# Substitutions in a minibinder against protein-L-isoaspartate O-methyltransferase

The target was protein-L-isoaspartate O-methyltransferase from Mucispirillum.

Target sequence: MILKAPRYFLEEIVAPACNNDKNIIQAFADIPRALFVDEGMKVKAYEDKALPIGMGQTISQVTTVANMLYMLELEKNNNVLEIGSGSGFVTALLSRLVTHVYAVELLPQLMEKARTAIKSLRIINVSMKSDDGGKGWKEYAPYDKIIASAGATRLPQSLAEQLKEGGILVLPLNNNLMKYKKVNGSLIEEKGMACSFVDFVGS

Starting binder sequence: DLDDLFDDVDDEVDDEDEALSQLARFLEEALAAARRGEGGEEAEPALEFIELFREARSDDERYRRALRRFVRYDRRRRERQ

Predicted structure:
Amino acid sequence: MILKAPRYFLEEIVAPACNNDKNIIQAFADIPRALFVDEGMKVKAYEDKALPIGMGQTISQVTTVANMLYMLELEKNNNVLEIGSGSGFVTALLSRLVTHVYAVELLPQLMEKARTAIKSLRIINVSMKSDDGGKGWKEYAPYDKIIASAGATRLPQSLAEQLKEGGILVLPLNNNLMKYKKVNGSLIEEKGMACSFVDFVGS
Amino acid sequence: DLDDLFDDVDDEVDDEDEALSQLARFLEEALAAARRGEGGEEAEPALEFIELFREARSDDERYRRALRRFVRYDRRRRERQ
């Protein structure tokens, strides 16, 4: 049984967190978050909190995900690299928003669980592999946007190299949600709502 | 007398999982080739299928129609090779 996103989830949690971006809201409506959480946690799927997904990993808090998608400034014709795809929830959301998603997950068992969920939703524009996310995915580089869900203490050089000029990278860095834009071959930090959202959520 | 007439099912989808795998592989290869400047003929169809499946969402009838269209396209593409 797949629980659909309730109206309050879309209107009161997702919409404010993505500045009412209608495409992002529709993606959350299309992709049942309950499919991506452990069976015992499905009743909590639409609460705004991180939930366990096995192997010491979690599905991120809804507002954090919605903020990150908004910060990416996604366009329909984009190709996106996702590092640390985890449950596949963000992967599935991205598939509604862009041309193609390339997802890298370190843990093979978690990636296969995500692949099963994505297949059950009949999603076709996703490529997935299990590998060290720090390497990115050179074969399909460069990417219009890069998102990482796994925290880092420093910005991986390979991700900077694989981002298109003018592209945007969003990642948690030292417990802060950061947004970078590639300008003349270098990643430049962009200020916006990112720091205030990270401070509010307490990630 | 009785011959299995499965050879006219090329446009029908007998194995959804296989068809989806073929579609995913087609999309990955076509988009990669286009990014390298190598795949002119397949890039536009790949983008059209992505949009078609995205518009189908959870509508089973639209999804099945889209999948049949891909199977038909892929068969004709291979016959031209």

All structures here were modeled, and every effect on binding is a prediction drawn from them rather than a measurement.

Candidate 1. The helix 2 substitutions F53→L and R57→E in the binder were predicted to weaken binding relative to the starting design, which remained the parent. L53 still rested against target I124, as the phenylalanine had. R57 had formed a salt bridge with target D30, whereas E57 only grazed target R122. Binder L20 and A24 gained contact with I124, but the salt bridges from binder E16 to target R122 and from binder D17 to target K119 disappeared. The lost charge pairs may have outweighed the new packing, though neither substitution was tested alone.

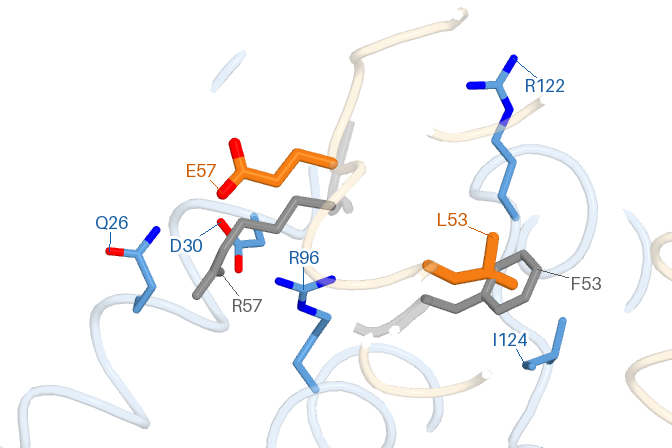
Binder R57→E and F53→L near target D30, R96, R122 and I124, with old side chains in gray, new ones in orange and target residues in blue. These views use one predicted model apiece and draw its polar contacts as dashes; some don't hold up in repeat predictions, and the text doesn't count them.

Candidate 2. With E16→Q, D17→S, E28→T and I50→L, the binder's predicted affinity fell sharply, and the model found no reliable placement for it. In the parent, E16 and D17 had paired with target R122 and K119. E28, on helix 1, had hydrogen-bonded to target S127 and Y140, and I50, on helix 2, had lain against target T99 and N125. Removing three acidic side chains together probably cost too many polar anchors, but their separate shares were unclear.

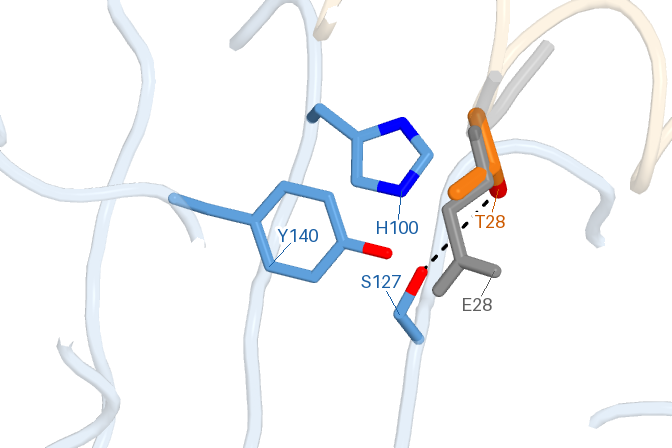
Binder E28→T beside target H100, S127 and Y140.

Candidate 3. Given E16→Q, E28→L, L47→A and F53→W, the model expected greatly diminished binding and could not settle on a bound arrangement. Leucine could not supply the hydrogen bonds of E28 to target S127 and Y140, and tryptophan may have been too large for the place of F53 against target I124. Binder L47 had only brushed target T99. This candidate shared with the previous one the loss of both E16 and E28, which made them suspects without isolating either.

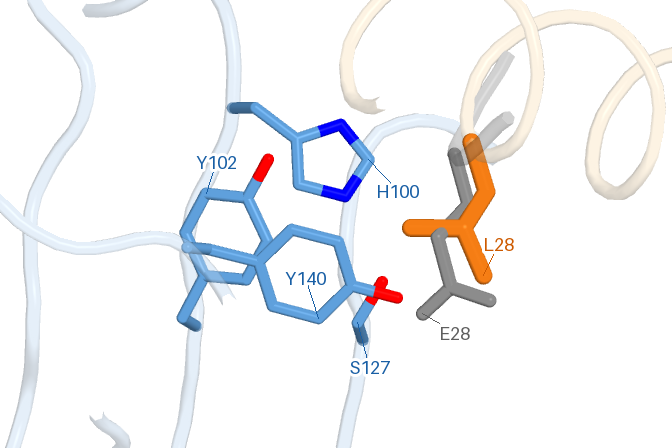
Binder E28→L beside target H100, Y102, S127 and Y140.

Candidate 4. The binder with R35→N roughly matched the parent in predicted binding, and the parent was kept. R35, on helix 1, had lain against target N79 and hydrogen-bonded to the backbone of target Y140. The shorter asparagine gave up the N79 contact, kept the backbone bond and added hydrogen bonds to target K164 and the backbone of P142. One set of polar contacts apparently stood in for another. The salt bridge from binder E16 to target R122 also vanished, hinting that it was dispensable.

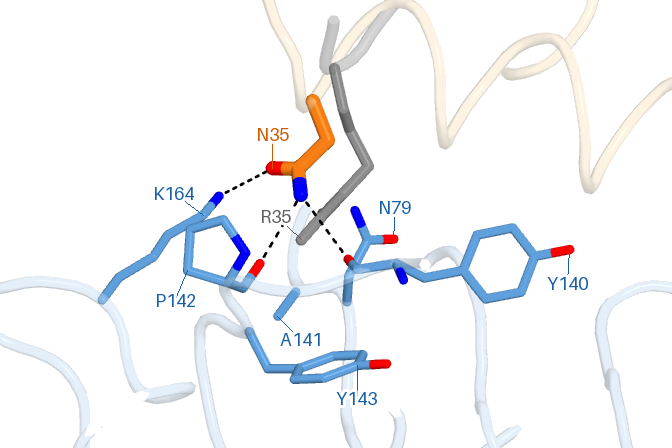
Binder R35→N among target N79, Y140, P142 and K164.

Candidate 5. The L27→Y and I50→M variant was thought to be far less able to bind, and it yielded no dependable complex. In the parent, L27 on helix 1 had pressed against target I124, and I50 on helix 2 against T99 and N125, all loop residues. A bulky phenol and a longer methionine could have crowded these loops, although either substitution might have been responsible alone.

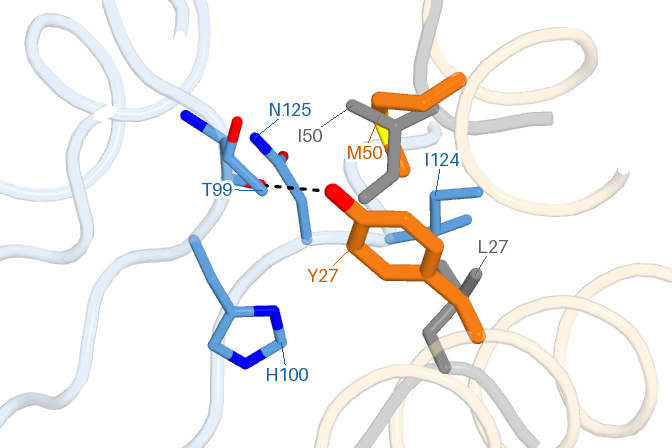
Binder L27→Y and I50→M near target T99, H100, I124 and N125.

Candidate 6. The modeled grip of the L23→Y variant on the target loosened drastically, leaving its position uncertain. L23, on helix 1, had been in contact with target I124. As the only substitution, the tyrosine accounted for the result. The likeliest reading was that its rigid ring did not fit between the helix and the target loop.

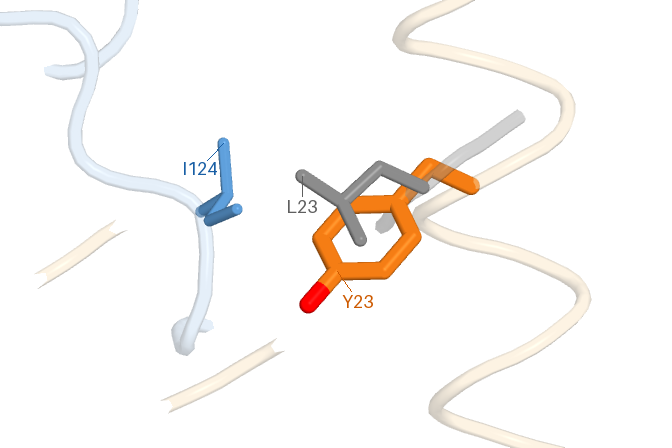
Binder L23→Y beside target I124.

Candidate 7. The helix 1 substitutions D17→L and L23→Q in the binder were predicted to weaken binding severely, and no trustworthy binding mode emerged. Leucine at 17 could not keep the salt bridge to target K119, while glutamine at 23 offered a polar amide to the hydrocarbon side chain of target I124. Both were plausible penalties, and this candidate did not separate them.

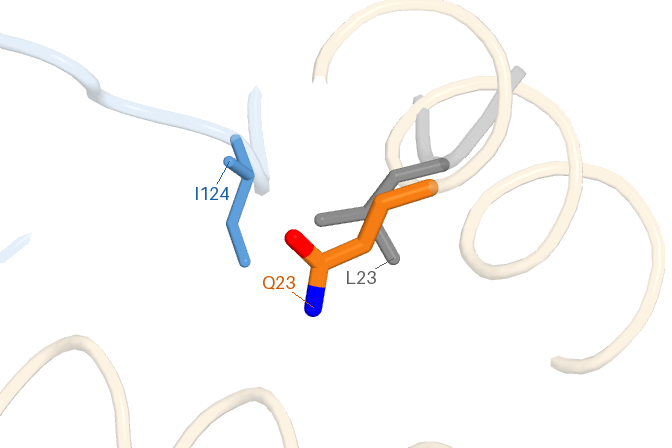
Binder L23→Q beside target I124.

Candidate 8. With L23→R and F53→L, computed affinity fell steeply, and the binder could not be placed with any certainty. Both original residues had touched target I124. F53→L had been compatible with a defined complex in candidate 1, so suspicion fell mainly on the arginine, a long, charged side chain poorly suited to a nonpolar contact.

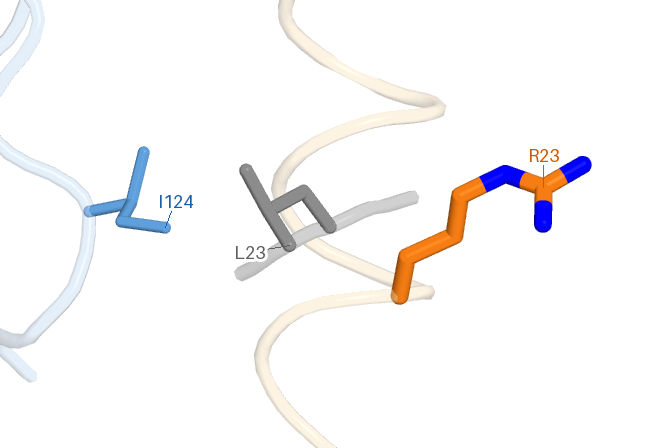
Binder L23→R beside target I124.

Candidate 9. Given E16→L, D17→N, E28→D and R54→A, the model expected much poorer binding and produced no convincing complex. The first two removed the charges facing target R122 and K119. Aspartate at 28 kept its charge but may have been too short to reach target S127 and Y140. R54, on helix 2, had lain along target R96 and hydrogen-bonded to the backbone of V98, a bond that a methyl side chain cannot make. Any relief of the repulsion between R54 and target K76 evidently did not compensate.

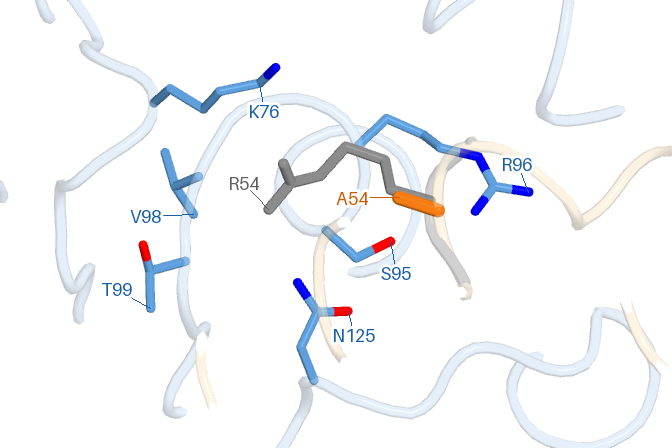
Binder R54→A near target K76, S95, R96 and V98, with the variant overlaid on the parent's pose.

Candidate 10. The binder with L23→A outbound the parent in the prediction and became the new parent. Alanine only skimmed target I124, where leucine had made solid contact, but binder L20, a helical turn away, now settled against target K119, R122 and I124. The salt bridge from binder E16 to R122 was lost, as was an unfavorable approach of binder R64 to the same arginine. Less bulk at 23 seemed to let helix 1 seat better, consistent with the poor showing of tyrosine, glutamine and arginine there.

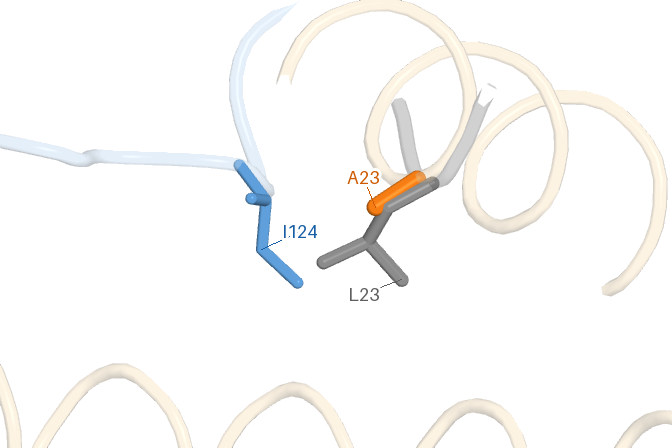
Binder L23→A beside target I124.

Candidate 11. The L20→Y and I50→V variant was thought to be better able to bind, and both substitutions were carried forward. Y20 kept the leucine's contacts with target K119, R122 and I124, and it also reached I123 and hydrogen-bonded to its backbone. Tyrosine suited this loop, offering a ring for the nonpolar parts of the side chains and a hydroxyl for the main chain. V50 retained target N125 but lost T99, while binder R35 traded its bond to the Y140 backbone for contact with target Y102. The contacts pointed to Y20 as the source of the gain, but it was not tested alone.

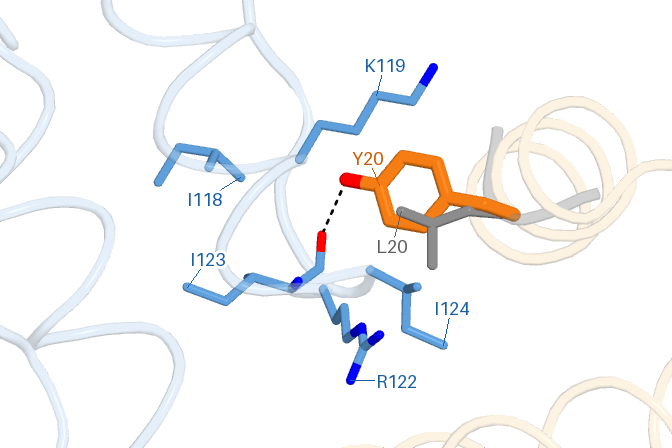
Binder L20→Y among target I118, K119, R122, I123 and I124.

Candidate 12. The predicted grip of the L27→M, L31→I, R35→H and Y63→F variant loosened, so the parent stayed. On helix 1, M27 kept target I124 but lost N125, and I31 kept target T99 but lost H100. H35 exchanged target Y102 for hydrogen bonds to D144 and K164, while F63, on helix 3, still lay against target R122. Binder Y20 lost contact with R122, and binder R54 lost a hydrogen bond to the backbone of target S95. These scattered losses appeared to outweigh the additions.

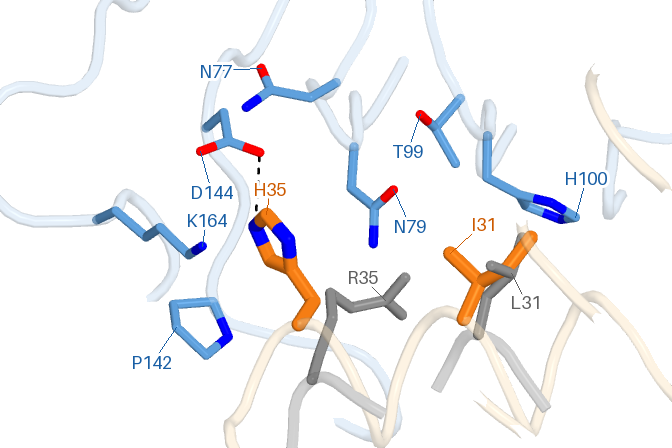
Binder R35→H and L31→I near target N79, T99, H100, D144 and K164.

Candidate 13. The substitutions A32→Y, F53→L, R57→Y and Y63→Q, spread over all three binder helices, were predicted to weaken binding greatly. Y32 added target E139 to the existing Y140 contact, and L53 stayed on target I124. Y57 leaned on target D30 and R96 in place of the D30 salt bridge, and Q63 no longer held target R122. Binder D17 lost its salt bridge to target K119, and Y20 lost both K119 and its bond to the I123 backbone. The new rings may have shifted the binder off these anchors, and the candidate was dropped.

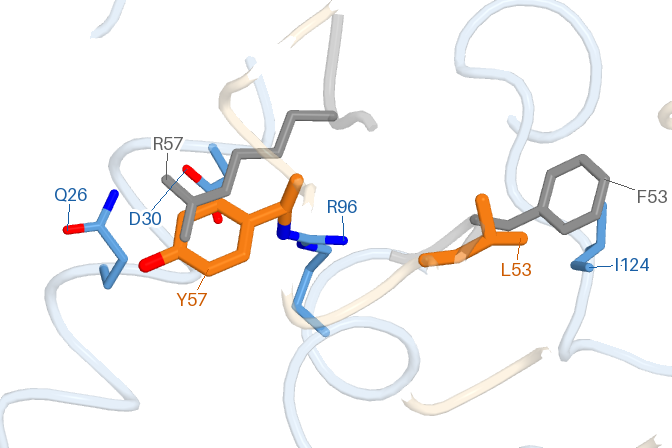
Binder R57→Y and F53→L near target Q26, D30, R96 and I124.

Candidate 14. With E29→Q, predicted affinity stayed about where it was, and the substitution was not kept. Neither side chain made a lasting contact with the target. Although it adjoined E28 on helix 1, this position seemed to lie outside the interface, where its charge mattered little.

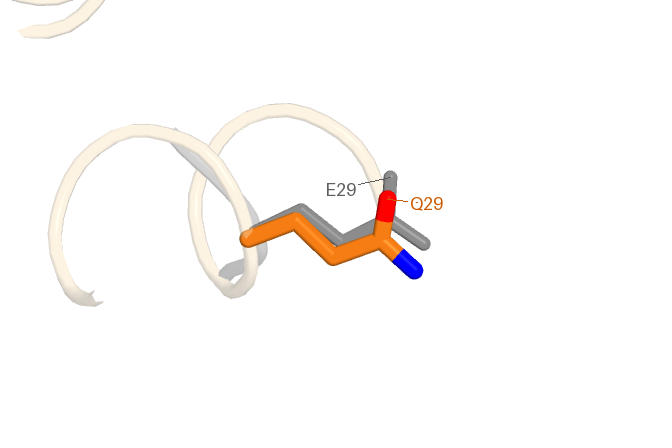
Binder E29→Q, with no target residue near enough to be drawn.

Candidate 15. Given L27→V, G40→Q, R57→A and R65→Q, the model expected improved binding, and this candidate became the parent. V27 preserved the contacts with target I124 and N125, and binder A23 now sat against I124. Alanine at 57 gave up the salt bridge to target D30 but also ended the repulsion with target R96, and the backbone of binder A56 and A57 hydrogen-bonded to target R122. Positions 40 and 65 made no persistent target contact before or after. Binder L31 lost target H100, and binder E51 lost its salt bridge to target K76. Smaller side chains plausibly allowed a closer fit around R122 and I124, though no single substitution could be credited.

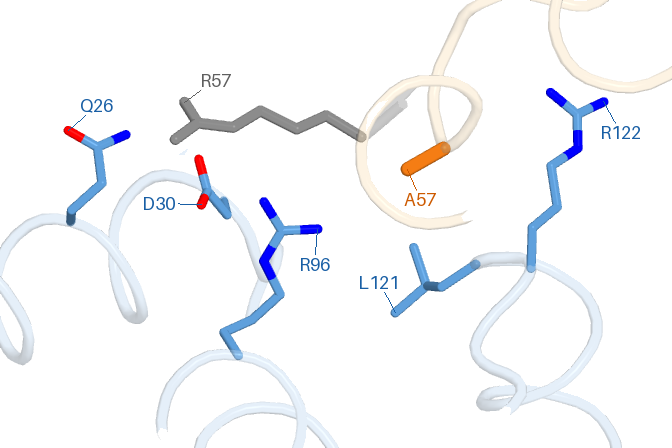
Binder R57→A near target D30, R96, L121 and R122.

Candidate 16. The binder with A23→L and A57→F underperformed the parent in predicted binding and was not adopted. L23 touched target I124, as alanine had. F57 spread over target D30, I31, R96 and L121 but no longer made the backbone bond to R122. The salt bridge from binder E51 to target K76 returned, yet binder A24 and V27 lost I124, and V27 lost N125 too. The added bulk probably propped helix 1 away from the loop, in keeping with candidate 10.

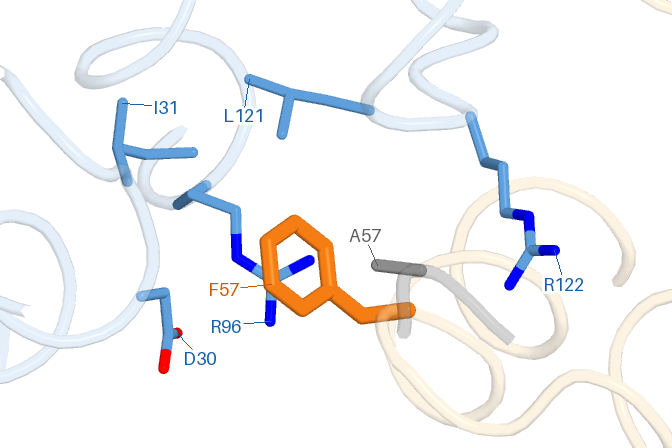
Binder A57→F among target D30, I31, R96, L121 and R122.

Candidate 15 was the best design overall and was predicted to bind far better than the start, with a confidently modeled interface. It carried L20→Y, L23→A, L27→V, G40→Q, I50→V, R57→A and R65→Q.

Final binder sequence: DLDDLFDDVDDEVDDEDEAYSQAARFVEEALAAARRGEGQEEAEPALEFVELFREAASDDERYRQALRRFVRYDRRRRERQ

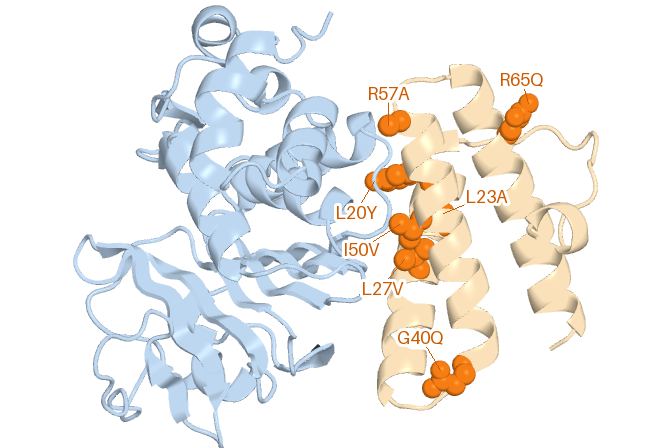
The whole final complex, with the target in pale blue, the binder in pale orange and the side chains that differ from the start as orange spheres.

Overall, the predictions favored a close, uncrowded fit around the target loop from R122 to N125. Binder A23, A24, V27 and F53 surrounded target I124, with V27 and V50 against N125. Tyrosine at binder position 20 supplied both packing and a hydrogen bond to the I123 backbone. Target R122 was held by a salt bridge from binder D60, the ring of Y63 and the backbone at 56 and 57, with alanine preferred at 57.

Around this core, the favored designs kept an acid at binder position 17 for target K119, glutamate at 28 for S127 and Y140, alanine at 32 against Y140, and arginine at 54 for the S95 and V98 backbone. Binder position 35 accepted arginine or asparagine, position 29 accepted glutamine, and the E16 salt bridge appeared expendable. The predictions argued most clearly against bulk at 23. They also disfavored aromatics at 27 or 57 and replacement of D17, E28 or F53, although those substitutions were only ever tried in combination with others.